Target, an ABM domain-containing protein: MQSKVIELVSFSLKPSADPGAFLSDNAAVEAFCRGQEGFVSRRLSRDDNGGWVDCVEWESMEAAQAAAKAIGKAEGVGPWLAAIDMDGLAMRHLTVQAAL

Starting nanobody binder, numbered sequentially along the chain: QVQLVESGGGVVQPGRSLRLSCAASGSGPYFAVTGWYRQAPGKQRELVASIFSFTGSENYADSVKGRFTISRDNSKNTMYLQMNSLKPEDTAVYYCYAIDFDWFQFLSPGGETYWGQGTQVTVSS

Modelled complex:
């Protein structure tokens, strides 16, 4: 059985970005994810200090890698990506060891 | 497919200025790197200027530093090259280019490269 993967991304938005617009633009990312082979689930979360975490579960590392190559060309996703402040962005891919 | 379309080339006298534009087709593909190369007759294509999208870092060839400025308008998905104090040595076909975005490799892009068709810049008296 192939191990599922968690893609954990933490970031802040650019100072010029509007969080409301970012959430509105997120609909394009939702549509993209639903169309990706191997997509399992996603939670986009925010803390009290303007920090964001995007947590995506994939059926495999190969699925996560394929999505990573495709997302820049997805319709409507560009503005969502452009709002992210890349200073301090961190990304981890974690192999699921236990789940309920 | 992604298409890049340059405009703004022409014939100008030395010391004058031109502004090149590069527009990406479609509803806003996000690129890791965008920039300009140029190729003079009988020469190899050389980097002129580039922007790394995630940091905004700009790179310039030594031969154009202080004279050329690259900029980007993300709302129009358009990149610009302002070329001041033009010299006959700047005569070339200028190509817009972009490197594909990969979410895993956003700090060290190695994706597919797209090229425009080129726009001629001629600097002569």
């Amino acid at each position: 059985m192939q191990s599922k993967v968690i893609e954990l991304v933490s970031f802040s938005l650019k100072p010029s970005a509007d969080p409301g617009a970012f959430l509105s633009d997120n609909a394009a990312v939702e549509a993209f994810c639903r169309g990706q082979e191997g997509f399992v689930s996603r939670r986009l979360s925010r803390d009290d200090n303007g920090g964001w975490v995007d947590c995506v579960e994939w059926e495999s590392m190969e699925a996560a890698q394929a999505a990573a190559k495709a997302i820049g060309k997805a319709e409507g996703v560009g503005p969502w990506l452009a709002a992210i402040d890349m200073d301090g962005l961190a990304m981890r891919h974690l192999t699921v060891q236990a789940a309920l | 497919q992604v298409q890049l379309v340059e405009s703004g080339g022409g014939v100008v006298q030395p010391g004058r200025s031109l502004r090149l534009s590069c527009a990406a087709s479609g509803s806003g593909p996000y690129f890791a790197v965008t920039g300009w190369y140029r190729q003079a007759p009988g020469k190899q294509r050389e980097l002129v200027a580039s922007i790394f999208s995630f940091t905004g870092s700009e790179n310039y060839a030594d031969s154009v530093k202080g004279r050329f400025t690259i900029s980007r308008d993300n709302s129009k998905n358009t990149m610009y090259l302002q070329m001041n104090s033009l010299k006959p040595e700047d005569t070339a076909v200028y190509y817009c280019y972009a490197i594909d975005f990969d979410w895993f490799q956003f700090l060290s892009p190695g994706g597919e490269t797209y090229w425009g068709q080129g726009t001629q810049v001629t600097v002569s008296s």

All structures and binding effects described here were predicted by computation, and none was measured in a laboratory.

## Round 1

The binder substitutions G28→Q/Y30→L/D100→T/D102→G were strongly disfavored by the calculation, so the starting design remained the parent sequence. Binder D100 and D102 had formed salt bridges with target K73 and K69, while Y30 had rested against target G72, G78, L81 and A82. The variant could not be placed reliably. Removing both acids was a plausible cause, though not separable from the CDR1 changes.

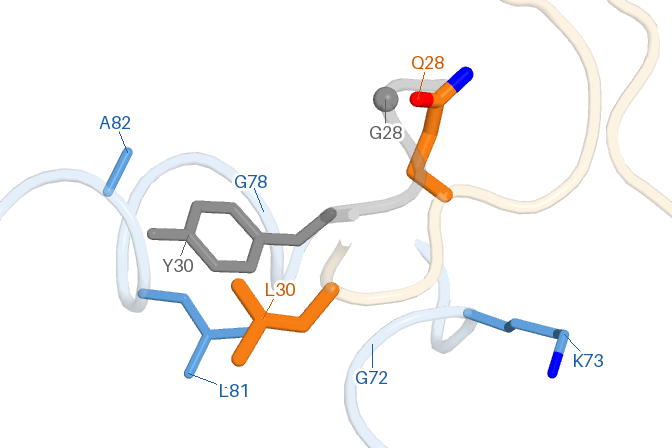
Y30→L and G28→Q overlaid on the parent pose near target G72, K73, G78, L81 and A82, with old side chains gray, new ones orange and target residues blue. In every panel, a dashed line is a polar contact in that particular model; the description keeps to bonds found in a majority of the models.

## Round 2

With P29→T/F104→R, the modelled interaction got much weaker, and the pair was dropped. Binder P29 had only grazed target G72, but F104 in CDR3 had lain against target M61, A64, Q65, A68 and H93. No dependable binding mode emerged, possibly because a charged arginine suited that largely nonpolar patch poorly.

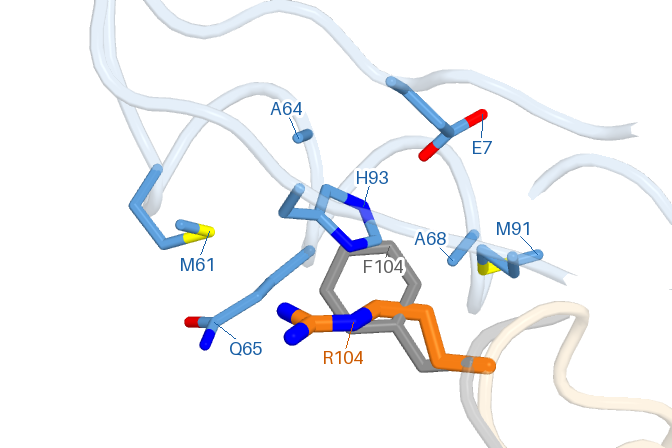
F104→R near target M61, A64, Q65, A68 and H93.

## Round 3

G28→T/Y30→V/D100→E was favored by the calculation and became the parent sequence. Binder V30 kept the main-chain hydrogen bond to target G72 and the packing against G72 and L81, while giving up G78 and A82. The longer E100 retained the salt bridge to target K73 and also lay against that lysine, which may have helped. Binder T28 made no lasting contact.

Elsewhere, binder P29 met target K73, F101 exchanged target G72 for M86, and D102 went from a salt bridge with target K69 to simple packing. No single substitution could be credited.

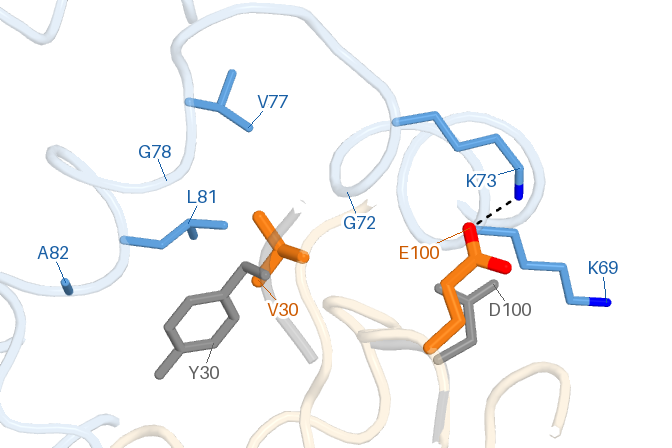
Y30→V and D100→E near target K69, G72, K73 and L81.

## Round 4

The modelled interaction got stronger with P29→T/V33→F/S57→R/F106→P, and all four were carried forward. In CDR2, R57 formed a salt bridge with target D87, where the short serine had made no steady contact. Binder P106 only brushed the target, whereas F106 had packed against target M86, L89 and M91. Binder T29 sat more loosely on target K73, and F33 stayed off the interface.

Binder W103 gained target W80 and I84, while E100, D102 and F104 each lost some packing. The new charge pair or a proline-induced adjustment of CDR3 could have accounted for the gain.

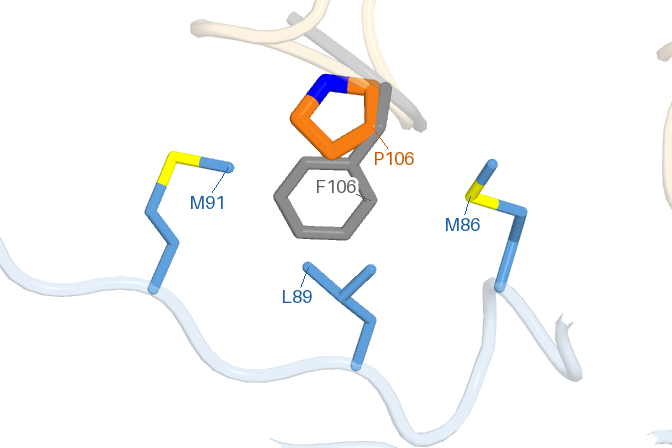
F106→P near target M86, L89 and M91.

## Round 5

T29→I/R57→K/F104→W left the modelled interaction about the same, and the parent sequence was kept. Binder W104 covered the same target residues as phenylalanine, suggesting room for a larger aromatic ring. Binder I29 packed against target K73 and W103 gained target I71, but K57 did not maintain the salt bridge to target D87. Gains and losses may have cancelled.

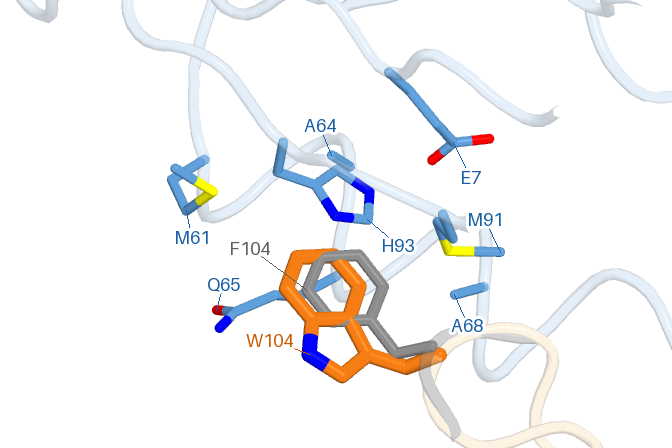
F104→W near target M61, A64, Q65, A68 and H93.

## Round 6

The calculation favored F52→H/F54→S, which became the new parent sequence. Binder F52 had only skimmed target D87, and H52 made no persistent contact. Binder S54 kept the backbone hydrogen bond to target K14 but shed the ring's packing against target L81 and M86. Meanwhile, binder F104 gained target M91 and P106 settled against target M86. Less bulk in CDR2 may have let CDR3 seat better.

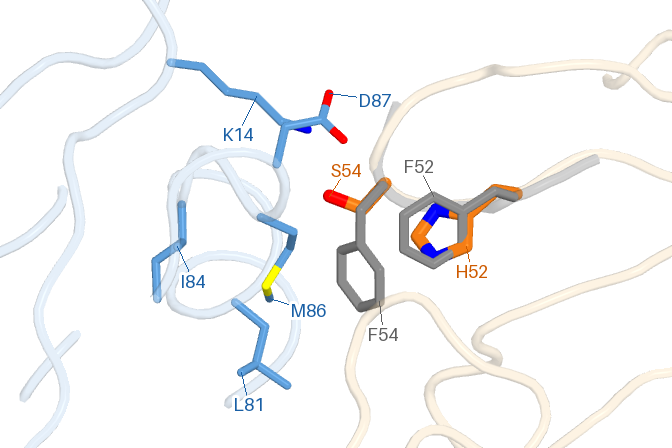
F54→S and F52→H near target K14, L81, I84, M86 and D87.

## Round 7

R57→A/F101→N/D102→T/F104→M made the modelled interaction much weaker and was discarded. In the parent sequence, binder R57 paired with target D87, and D102 was again paired with target K69. Binder F101 lay against target I71, L81 and M86, and F104 covered the patch around target A64. The variant had no reliable placement, consistent with losing charge pairs and aromatic packing at once.

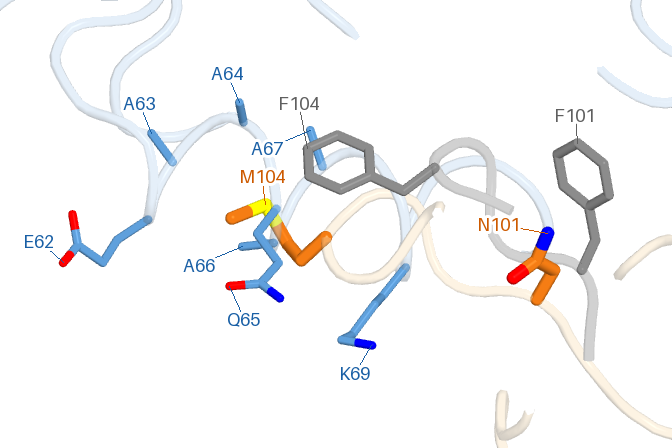
F104→M and F101→N overlaid on the parent pose near target E62, A64, Q65 and K69.

## Round 8

T29→P/V30→A/S54→G was disfavored by the calculation and was not kept. The backbone hydrogen bonds to target G72 and K14 survived, and binder position 29 remained marginal. However, A30 no longer reached target L81 as valine had, while binder W103 lost target M86 and F104 lost target M91. Thinner nonpolar packing was a likely explanation, although a more flexible glycine could also have contributed.

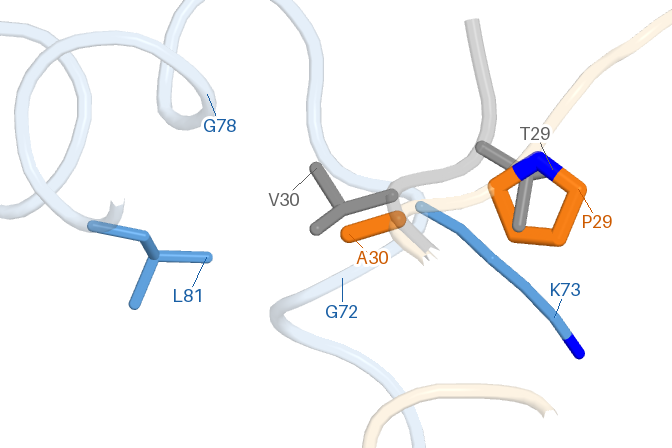
V30→A and T29→P near target G72, K73, G78 and L81.

## Round 9

After F104→R/L107→F, the modelled interaction got much weaker, and the parent sequence stood. Binder R104 still touched target Q65 and A68 but lost M61, A64, M91 and H93. Its positive charge lay close to target K69, whose salt bridge with binder D102 disappeared. Binder F107 kept target M86 and added D87. Lost packing and charge repulsion pointed to the arginine, without excluding a cost from F107.

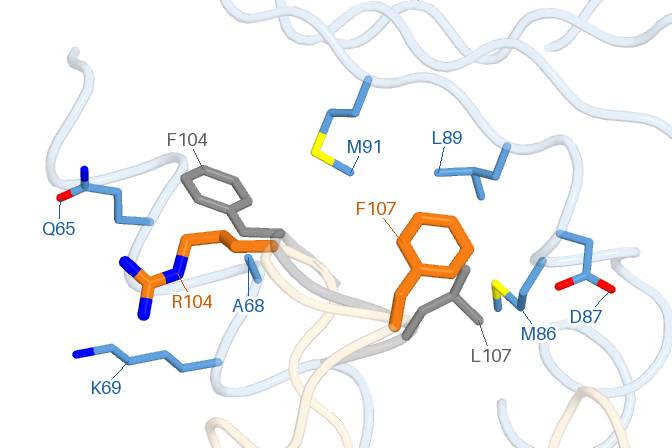
F104→R and L107→F near target Q65, A68, K69, M86 and D87.

## Round 10

The calculation strongly disfavored W103→Y/P106→W/L107→F/G110→Y, and the set was dropped. Binder W103 had nestled among target V9, A68, W80, L81, I84, M86, L89 and M91, with a hydrogen bond to target E7 and a main-chain one to A68. Binder P106 and L107 had touched target M86, and G110 had grazed target K69.

No trustworthy complex was predicted. Tyrosine may have filled the tryptophan's pocket poorly, or the other new rings may have crowded the loop.

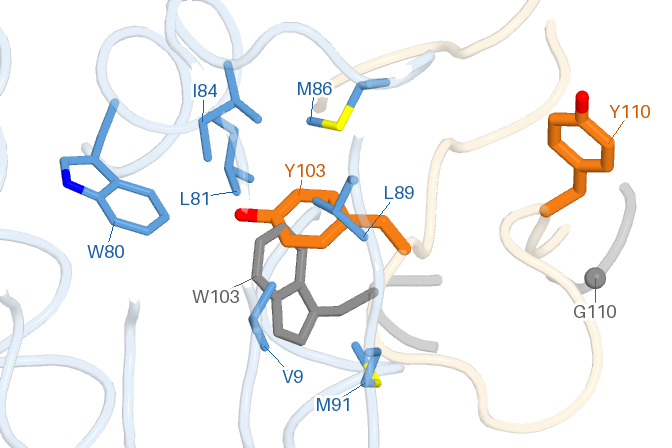
W103→Y and G110→Y with target V9, W80, L81, I84, M86, L89 and M91.

## Round 11

With S54→F/L107→F, the modelled interaction got weaker, so neither was retained. Binder F54 kept the backbone hydrogen bond to target K14 and added packing against L81, A82 and M86. Binder F107 touched target D87 as well as M86. These added contacts did not explain the decline, though both rings meeting the same methionine raised the possibility of crowding.

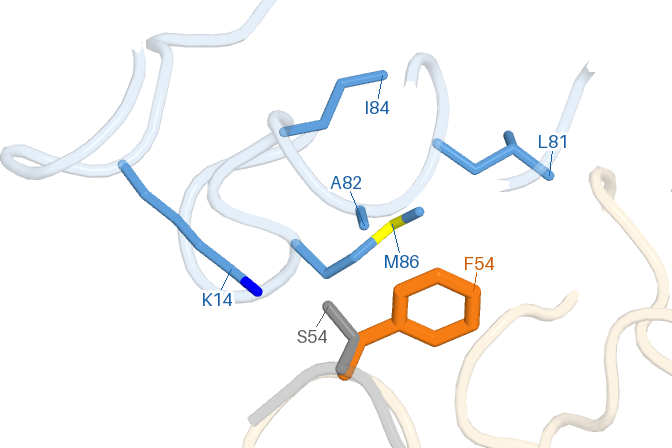
S54→F near target K14, L81, A82, I84 and M86.

## Round 12

E58→T/F104→R was disfavored by the calculation, leaving the parent sequence in place. Binder position 58 had no stable target contact before or after. Of the phenylalanine's partners, R104 kept only target Q65 and A68, and the salt bridge from binder D102 to target K69 was again lost. The arginine was therefore the likelier cause.

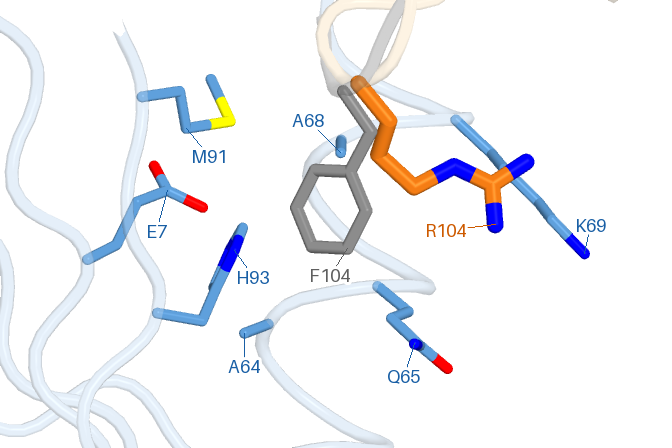
F104→R near target A64, Q65, A68, K69, M91 and H93.

## Round 13

The calculation was essentially indifferent to T29→I/V30→I/T34→M/S54→F, which was not adopted. Binder I29 packed against target K73, and I30 held on to target G72 while trading L81 for V77. Binder M34 stayed clear of the target, and F54 again covered target L81, A82 and M86. Extra nonpolar contact from CDR1 and CDR2 thus brought no net predicted benefit.

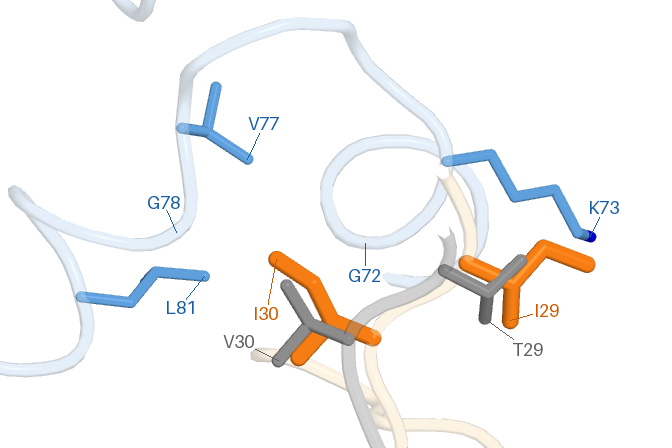
V30→I and T29→I near target G72, K73, V77, G78 and L81.

## Round 14

T34→M/F104→R weakened the modelled interaction and was set aside. Binder M34, like the threonine, made no lasting contact. This time R104 retained target M91 and H93 along with Q65 and A68. As in rounds 9 and 12, however, it lost target M61 and A64, and binder D102 lost its salt bridge to target K69. That recurrence suggested that arginine both fitted the helix poorly and disturbed the neighboring charge pair.

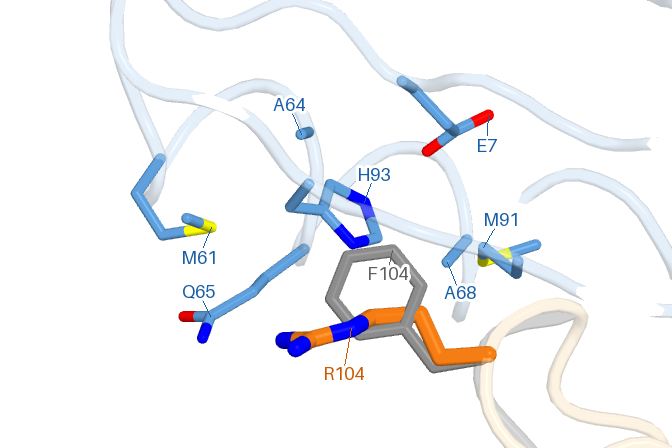
F104→R near target M61, A64, Q65, A68, M91 and H93.

## Round 15

S54→E/F104→I/P106→I/L107→Y was strongly disfavored by the calculation and went no further. The parent sequence had contacted target K14 through S54, the patch around target A64 through F104, and target M86 through P106 and L107. The variant could not be positioned with confidence, so the cause remained uncertain. Branched isoleucine may have been a poor replacement for the flat ring at binder position 104.

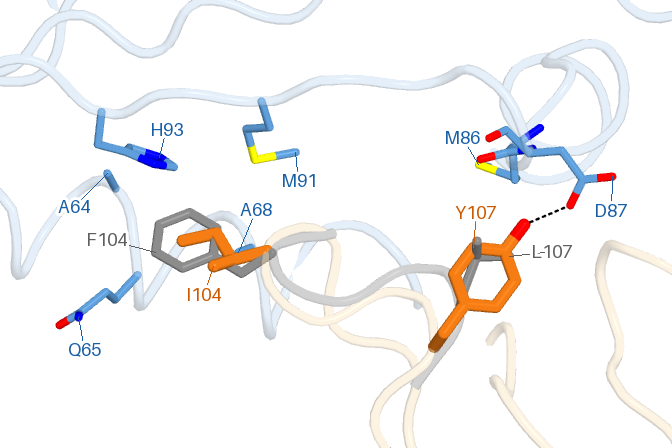
F104→I and L107→Y near target A64, Q65, A68, M86 and D87.

## Round 16

The modelled interaction got much weaker with V30→T/E58→T/L107→N/P109→R, and the parent sequence was retained. Binder T30 hydrogen-bonded to the backbone of target G72 but lost L81. Binder N107 stayed against target M86 and hydrogen-bonded to its backbone, while T58 and R109 made no steady contact.

Target I71 passed from binder F101 to W103, and binder F104 lost target M91. Polar groups must shed water to enter an interface, and these hydrogen bonds may not have repaid that cost and the lost packing.

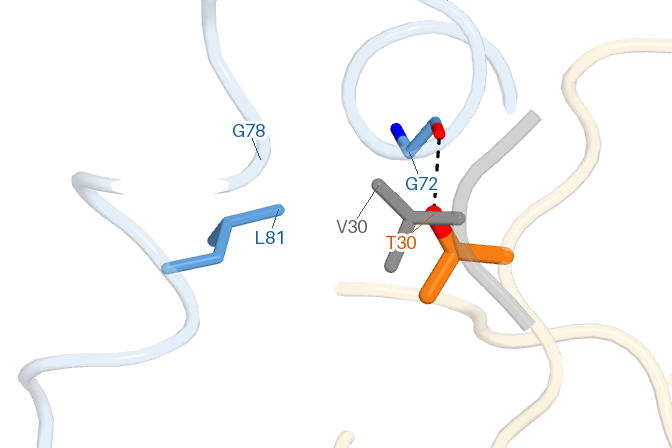
V30→T near target G72, G78 and L81.

## What the predictions favored

The best design came from round 6 and was strongly favored by the calculation over the start. It carried G28→T/P29→T/Y30→V/V33→F/F52→H/F54→S/S57→R/D100→E/F106→P, and its interface was predicted with confidence.

Final binder: QVQLVESGGGVVQPGRSLRLSCAASGSTTVFAFTGWYRQAPGKQRELVASIHSSTGRENYADSVKGRFTISRDNSKNTMYLQMNSLKPEDTAVYYCYAIEFDWFQPLSPGGETYWGQGTQVTVSS

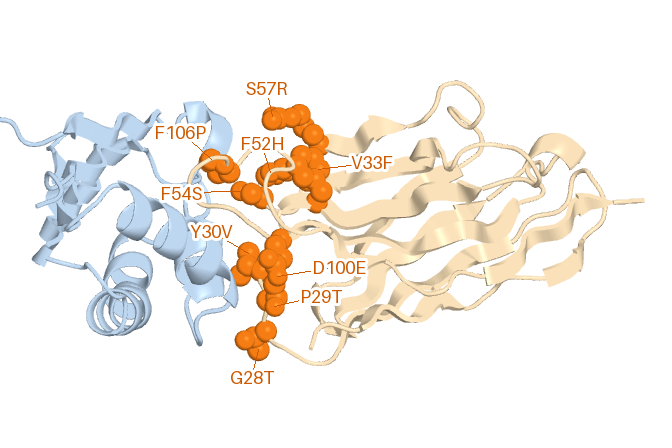
The whole final complex, with the target pale blue, the binder pale orange and side chains that differ from the start as orange spheres.

The predictions favored an aromatic CDR3 core: binder W103 in the target's nonpolar pocket with a hydrogen bond to E7, F101 against target I71, L81 and M86, and phenylalanine or tryptophan at 104 against the target helix from M61 to A68. Around this core they favored complementary charges, with binder E100 and D102 facing target K73 and K69, and binder R57 facing target D87. Modest side chains sufficed at the rim, where binder V30 reached target G72 and L81, S54 made a backbone hydrogen bond with target K14, and P106 and L107 lay against target M86.

The clearest thing to avoid was arginine at binder position 104. Sets that replaced F101 or W103, neutralized the CDR3 acids, or put alanine or threonine at 30 were also disfavored, and added rings at 54 and 107 brought no predicted gain. Because every round combined substitutions, these preferences for individual positions remained inferences.